User: The target is the bacterial anthranilate 1,2-dioxygenase ferredoxin subunit: MNWTRIASTDQVDDDSAIAVTIGQAQLALYKCDGEYFLSDGVCTHGHAMLAEGYVEDGCVECPLHQARFNLRTGEPECAPATAPIRVYPVRVEDGAVFAQLEG

The starting minibinder is: SEARRARRKARLKRLYRFLRALFQDAEARGMSFSDYVRRNRARIEEMGVPDVDRILAVAEEQERRYGGSDDPDEARYQLMRGLIKLVVPMARQ

Co-folded model of the target and the binder:
């Protein structure tokens, strides 16, 4: 299992997200209460970028249908029901965020 | 400070949730968001929403750029994306 460098820790503000592209992977990197999370960047509809969503209390709300996803598990938190989003393991080391993108 | 950050987060939460509710009400009434805000401007200002002119400008621009789309989901997405980008700096005040 390889750890891939995603971004520096200061590239995203608290309660916010940024879009990150690694190779062909379109991803969203979040910071919430000092903790970092990483998910696929495109919501289940294929046209909504989760990095453009609203980040609150360890969740992201998609701009398209206001579906809310838990950033730790990827599971939808409320109706309307949607498929979960894929989340990736992250760790922080020496001011950078790393993730396992395969597995 | 921690207290200042907590107050900012609470303000962001309140502002976003209020704008989301306005957007949903406009949809339920079959109104564009900009028309809804214009018609209800006094009430929105009385509820403590800052800088309604800026909210209108964002709504009008997104509606102008994307409102003619054959895909109503695209127009909806772009409007909400614009509003989210607006409220973060508003809450930092």
């Amino acid at each position: 299992m390889n750890w891939t460098r995603i971004a520096s820790t200061d590239q995203v503000d608290d309660d916010s997200a940024i879009a990150v592209t690694i190779g062909q992977a379109q991803l969203a990197l979040y910071k919430c209460d000092g903790e970092y999370f990483l998910s696929d960047g495109v919501c289940t509809h294929g046209h909504a970028m989760l990095a453009e969503g609203y980040v609150e209390d360890g969740c992201v709300e998609c701009p398209l249908h206001q579906a809310r996803f838990n950033l730790r598990t990827g599971e939808p938190e409320c109706a309307p029901a949607t498929a979960p989003i894929r989340v990736y393991p992250v760790r922080v080391e020496d001011g950078a965020v790393f993730a396992q993108l395969e597995g | 400070s921690e207290a200042r950050r907590a107050r900012r987060k609470a303000r962001l939460k309140r502002l976003y949730r209020f704008l989301r509710a306005l957007f949903q009400d406009a949809e339920a009434r079959g109104m564009s968001f900009s028309d809804y805000v214009r018609r209800n401007r006094a009430r929105i200002e009385e509820m403590g929403v800052p800088d309604v002119d800026r909210i209108l400008a964002v709504a009008e621009e997104q509606e102008r750029r994307y409102g003619g789309s054959d895909d109503p989901d695209e127009a909806r997405y772009q409007l909400m994306r614009g509003l989210i980008k607006l409220v973060v700096p508003m809450a930092r005040q």

Reply: All structures and outcomes here are computed predictions, untested by experiment.

User: Round 1 gives the binder alanine in place of Leu22, valine in place of Arg81 and leucine in place of Ile84. What happens?

Reply: Computed binding goes up, making this the incumbent. Val81 keeps arginine's packing against target Glu52 and adds Pro63, plausibly a good partner for a compact nonpolar group. Leu84 retains target Gly53 but loses Tyr54 and Pro63, while Ala22, like the old leucine, has no steady contact. Binder Tyr77 gains a hydrogen bond to target Glu52. No single substitution can take the credit.

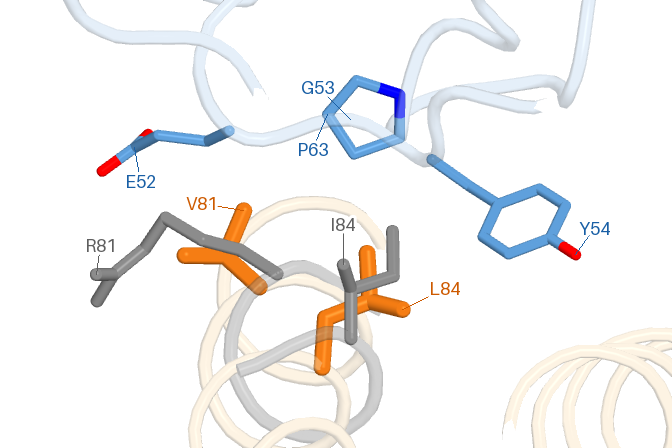
Leucine replacing Ile84 and valine replacing Arg81 near target Glu52, Gly53 and Pro63, with old side chains gray, new ones orange and target residues blue. In every panel, a dashed line is a polar contact in that particular model; the description keeps to bonds found in a majority of the models.

User: Round 2 puts arginine in place of Lys9, leucine in place of Tyr16 and phenylalanine in place of Tyr77.

Reply: It underperforms badly in silico, with no reliable placement. The tyrosines' hydrogen bonds to target Glu61, Glu52 and the Met49 backbone may matter, as neither replacement has a hydroxyl.

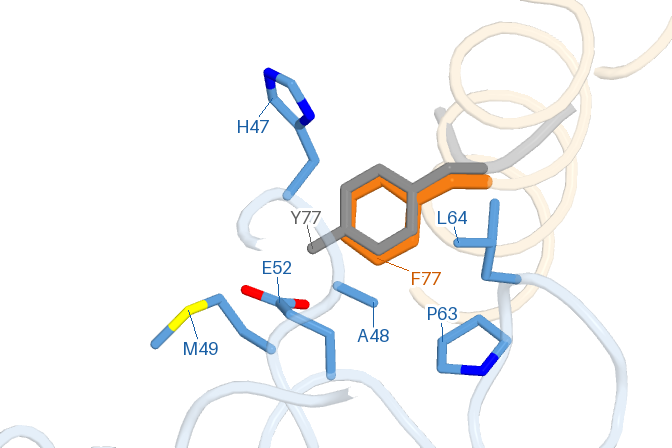
Phenylalanine replacing Tyr77 near target Met49, Glu52 and Pro63.

User: Round 3 tries isoleucine in place of Tyr16, tyrosine in place of Met80 and serine in place of Leu84.

Reply: The modelled interaction gets much weaker, and its geometry is uncertain. The old side chains cover target Tyr54, Pro63 and Gly53, so reshaping them together may spoil the fit.

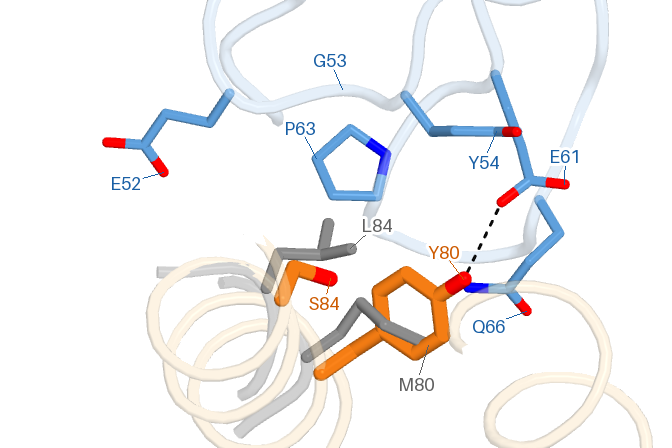
Tyrosine replacing Met80 and serine replacing Leu84 near target Gly53 and Pro63.

User: Round 4 has arginine in place of Lys13, tyrosine in place of Arg17 and arginine in place of Lys85.

Reply: This is predicted to bind more tightly and becomes the incumbent. Arg13 forms salt bridges with target Glu56 and Asp57, where lysine reaches only Glu56; its broader charged group may help. Tyr17 trades a salt bridge for a hydrogen bond to target Glu56, and Arg85 preserves the bridge to Glu52. Their individual shares are unknown.

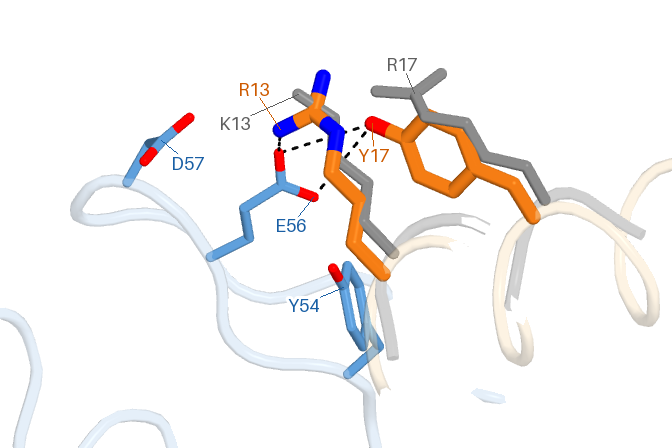
Arginine replacing Lys13 and tyrosine replacing Arg17 near target Glu56 and Asp57.

User: Round 5 uses histidine in place of Lys9, aspartate in place of Leu84 and serine in place of Arg92.

Reply: Computed binding drops sharply, leaving no trustworthy pose. Lys9 pairs with target Asp33 and Asp57, and Arg92 with Asp13, so removing their charges while adding an acid probably suits this acidic surface poorly.

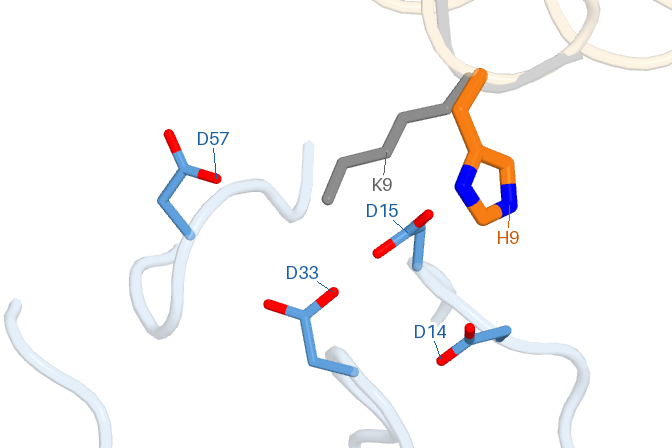
Histidine replacing Lys9, overlaid on the earlier pose near target Asp15, Asp33 and Asp57.

User: What about round 6, with leucine in place of Lys9, lysine in place of Tyr16 and leucine in place of Arg92?

Reply: It is predicted to bind far more weakly, and its contacts are unresolved. Leucines cannot form the old salt bridges, and lysine lacks a ring to rest against target Tyr54.

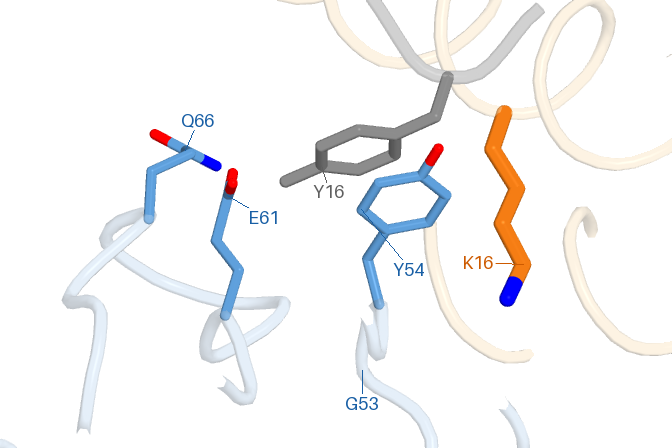
Lysine replacing Tyr16 near target Tyr54 and Glu61.

User: Round 7 puts arginine in place of Lys9, leucine in place of Arg13 and serine in place of Arg20.

Reply: The modelled interaction weakens greatly, without a dependable arrangement. Position 9 stays positive, but losing the arginines that pair with target Glu56, Asp57 and Glu61 is plausibly costly.

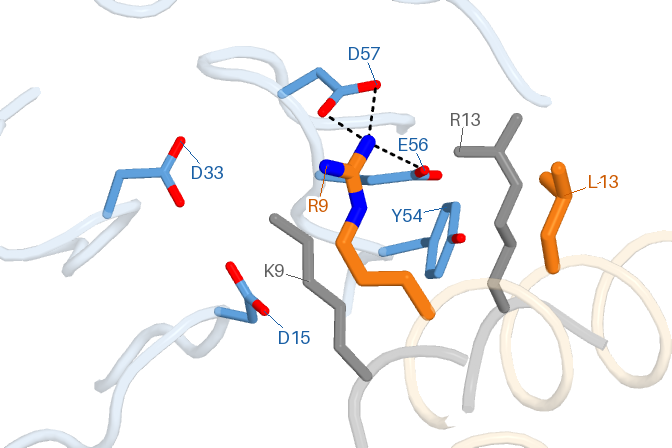
Arginine replacing Lys9 and leucine replacing Arg13 near target Asp33, Glu56 and Asp57.

User: Round 8 tries lysine in place of Arg5, glycine in place of Arg13 and leucine in place of Tyr16.

Reply: Computed binding goes down steeply. Leu16 still touches target Tyr54 but loses Glu61, while Gly13 gives up the salt bridges and may loosen the helix. Lys5 loses only a glancing contact with target Asp14.

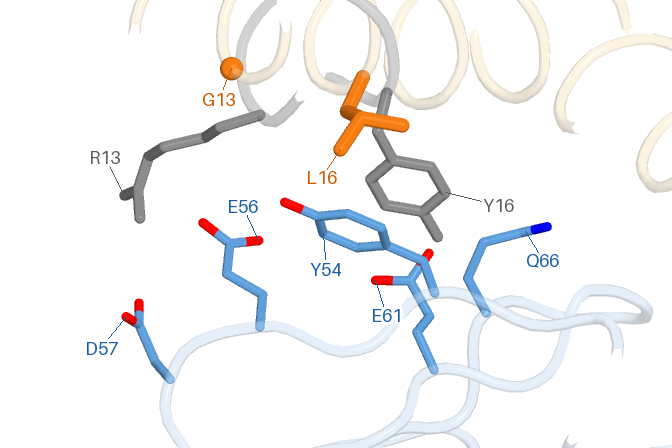
Leucine replacing Tyr16 and glycine replacing Arg13 near target Tyr54, Glu56 and Glu61.

User: Round 9 has glutamine in place of Arg13, valine in place of Asp71 and threonine in place of Arg76.

Reply: It underperforms in silico. Neutral Gln13 hydrogen-bonds to target Glu56 instead of forming salt bridges. Thr76 rests against target Leu64 but loses arginine's hydrogen bonds to that backbone and Gln66. Val71 drops a faint contact with target His47.

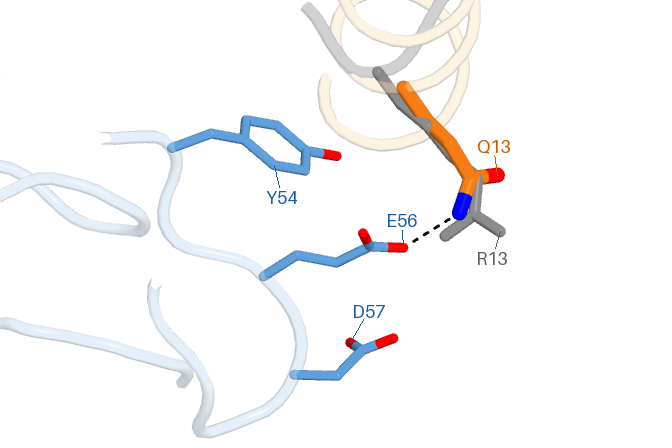
Glutamine replacing Arg13 near target Glu56 and Asp57.

User: Round 10 uses methionine in place of Arg20, leucine in place of Arg85 and glutamate in place of Arg92.

Reply: Much weaker binding is predicted, with no clear docking position. The arginines pair with target Glu61, Glu52 and Asp13, respectively; no replacement is positive, and Glu92 could be repelled.

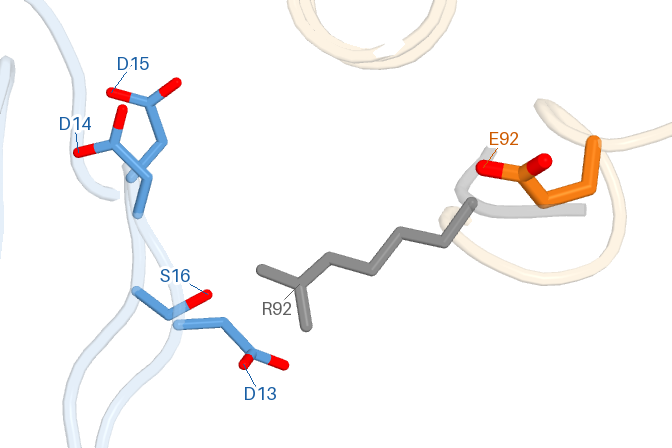
Glutamate replacing Arg92, overlaid on the earlier pose near target Asp13, Asp14 and Ser16.

User: And round 11, with tyrosine in place of Asp73 and leucine in place of both Arg76 and Tyr77?

Reply: Computed binding falls heavily, and the pose is doubtful. The original side chains hydrogen-bond to target His65, Gln66 and the Leu64 and Met49 backbones, a network these greasier replacements probably disrupt.

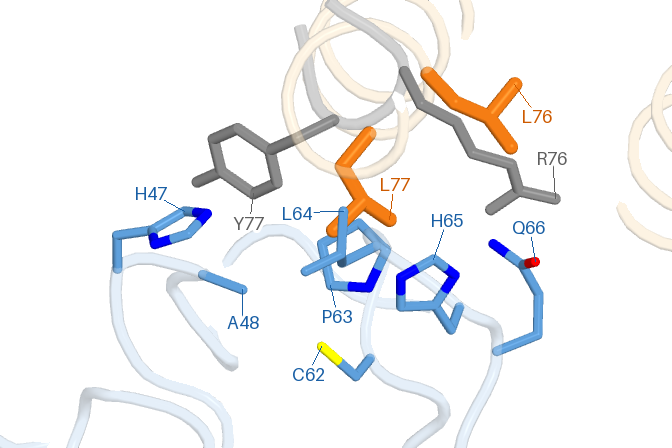
Leucines replacing Arg76 and Tyr77, overlaid on the earlier pose near target Pro63, Leu64 and Gln66.

User: Round 12 puts glutamine in place of Glu74, leucine in place of Tyr77 and glutamate in place of Arg85.

Reply: This greatly underperforms in silico and cannot be placed reliably. Glu74 only grazes target His47, so likelier causes are losing Tyr77's ring and hydroxyl, or setting an acid beside target Glu52.

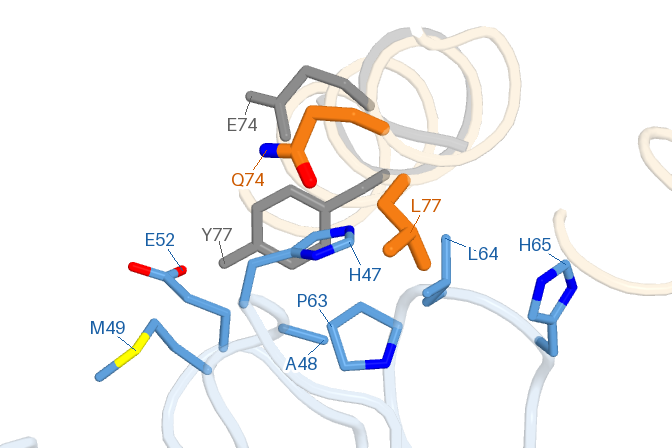
Leucine replacing Tyr77 and glutamine replacing Glu74, overlaid on the earlier pose near target His47 and Pro63.

User: Round 13 tries lysine in place of Arg13 and arginine in place of both Tyr16 and Val81.

Reply: The modelled interaction gets far weaker, with no settled geometry. Lys13 and Arg81 restore starting residues, so suspicion falls on losing Tyr16's fit against target Tyr54 and Glu61, though that substitution is not isolated.

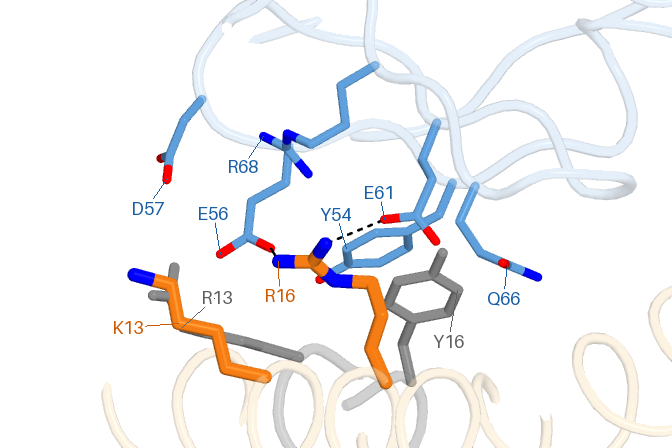
Arginine replacing Tyr16 and lysine replacing Arg13 near target Tyr54, Glu56 and Glu61.

User: Round 14 has glutamate in place of both Arg13 and Arg76, and lysine in place of Tyr17.

Reply: Computed binding plunges. Glu13 faces target Glu56 with a like charge, probably turning attraction into repulsion, and Lys17 loses the hydrogen bond there. Glu76 touches target Leu64 without arginine's hydrogen bonds.

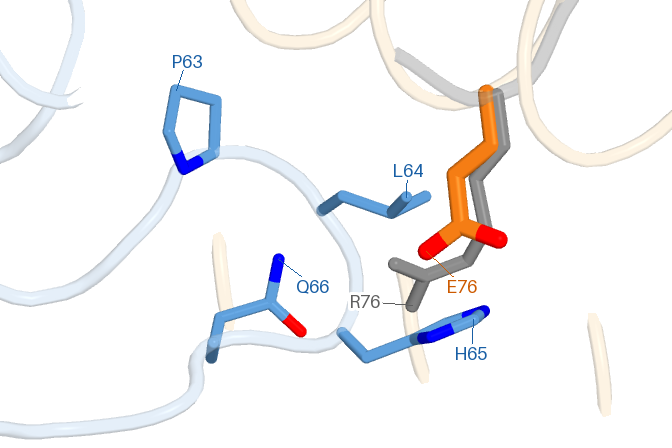
Glutamate replacing Arg76 near target Leu64 and Gln66.

User: Round 15 uses arginine in place of Lys9, histidine in place of Tyr16 and tryptophan in place of Tyr77.

Reply: It is predicted to bind much more weakly, and no credible pose shows why. Charge and aromatic character survive, suggesting that exact shape or hydrogen-bond geometry matters.

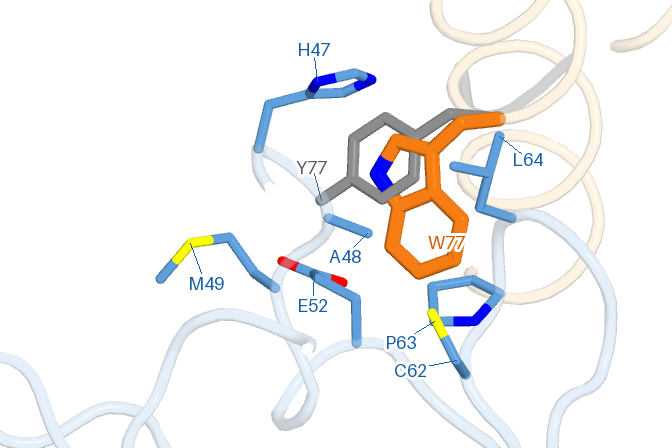
Tryptophan replacing Tyr77, overlaid on the earlier pose near target Met49, Pro63 and Leu64.

User: Round 16 puts histidine in place of Arg5, tyrosine in place of Arg13 and threonine in place of Arg76.

Reply: In silico, it underperforms by a wide margin. His5, Tyr13 and Thr76 lie against target Asp14, Glu56 and Leu64, respectively, and binder Arg8 gains a bridge to target Asp15. This apparently cannot offset losing Arg13's salt bridges and Arg76's hydrogen bonds.

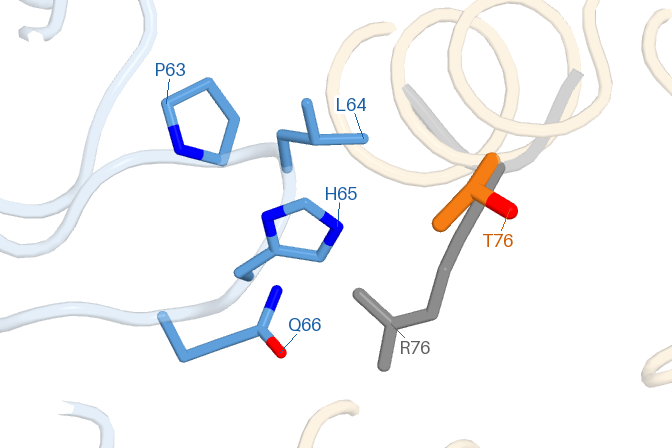
Threonine replacing Arg76 near target Leu64 and Gln66.

User: Round 17 tries serine in place of Arg13, lysine in place of Arg76 and histidine in place of Arg92.

Reply: The modelled interaction weakens sharply. Ser13 manages only a hydrogen bond to target Glu56, and His92 lets go of target Asp13, Asp14 and Ser16. Lys76 merely brushes target Leu64 and His65, suggesting charge alone cannot reproduce arginine's hydrogen bonding.

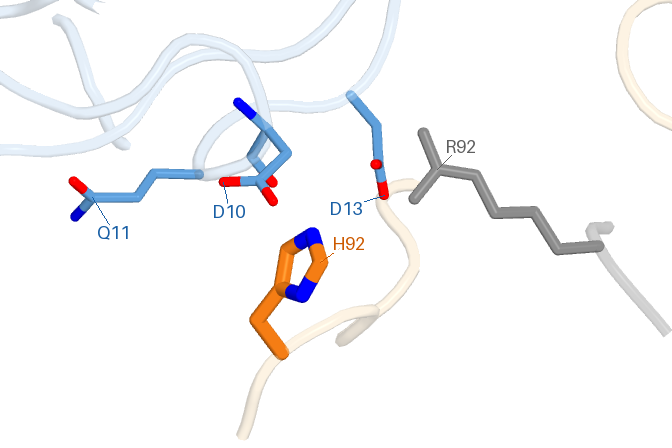
Histidine replacing Arg92 near target Asp10, Gln11 and Asp13, with the old binder overlaid on the new pose.

User: Round 18 has tyrosine in place of Lys9, tryptophan in place of Leu12 and threonine in place of Leu84.

Reply: Computed binding goes far down. Tyr9 loses lysine's salt bridges and only skims target Asp15. Trp12, perhaps too bulky, loses leucine's contact with target Tyr54, while Thr84 shifts from target Gly53 to Tyr54.

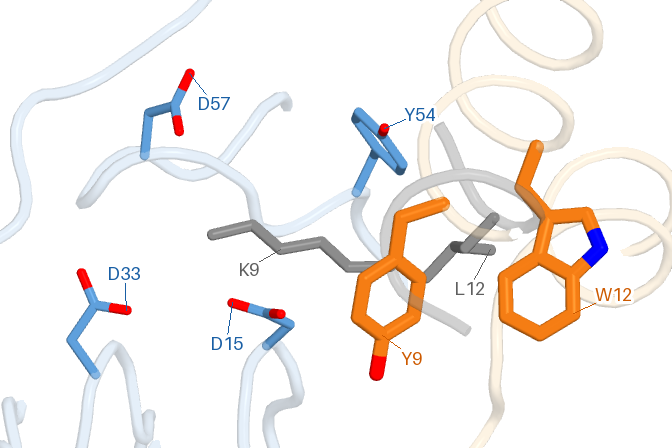
Tyrosine replacing Lys9 and tryptophan replacing Leu12 near target Asp15 and Tyr54.

User: Which design leads overall?

Reply: The round 4 incumbent, which also carries the round 1 substitutions, far outperforms the start in silico: SEARRARRKARLRRLYYFLRAAFQDAEARGMSFSDYVRRNRARIEEMGVPDVDRILAVAEEQERRYGGSDDPDEARYQLMVGLLRLVVPMARQ

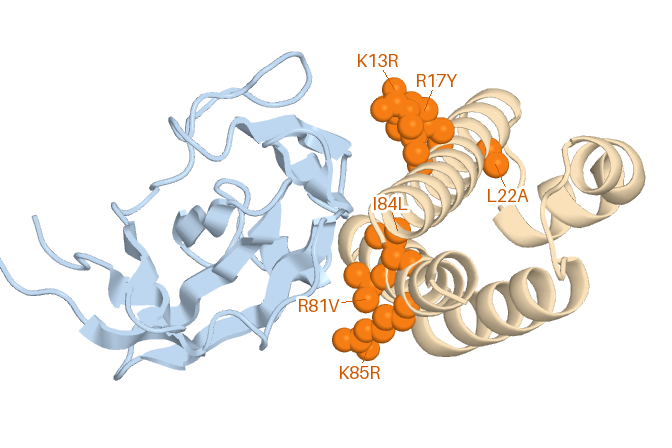
The final complex, with target pale blue, binder pale orange and side chains differing from the start as orange spheres.

User: What does this target want from a binder?

Reply: The predictions favor positive side chains around a closely packed patch, though grouped substitutions leave each position's role an inference. On the binder's first helix, Lys9, Arg13 and Arg20 meet target Asp33, Glu56, Asp57 and Glu61. Leu12 and Tyr16 cover target Tyr54, while Tyr16 and Tyr17 hydrogen-bond to the glutamates.

On the fourth helix, Tyr77 and nonpolar Met80, Val81 and Leu84 cover target Pro63, Leu64 and Gly53. Arg76 donates hydrogen bonds to the target's Leu64 backbone and Gln66, and Arg85 and Arg92 pair with target Glu52 and Asp13.

The predictions disfavor combinations that remove or reverse these charges or replace Tyr16, Arg76 or Tyr77, even with similar residues.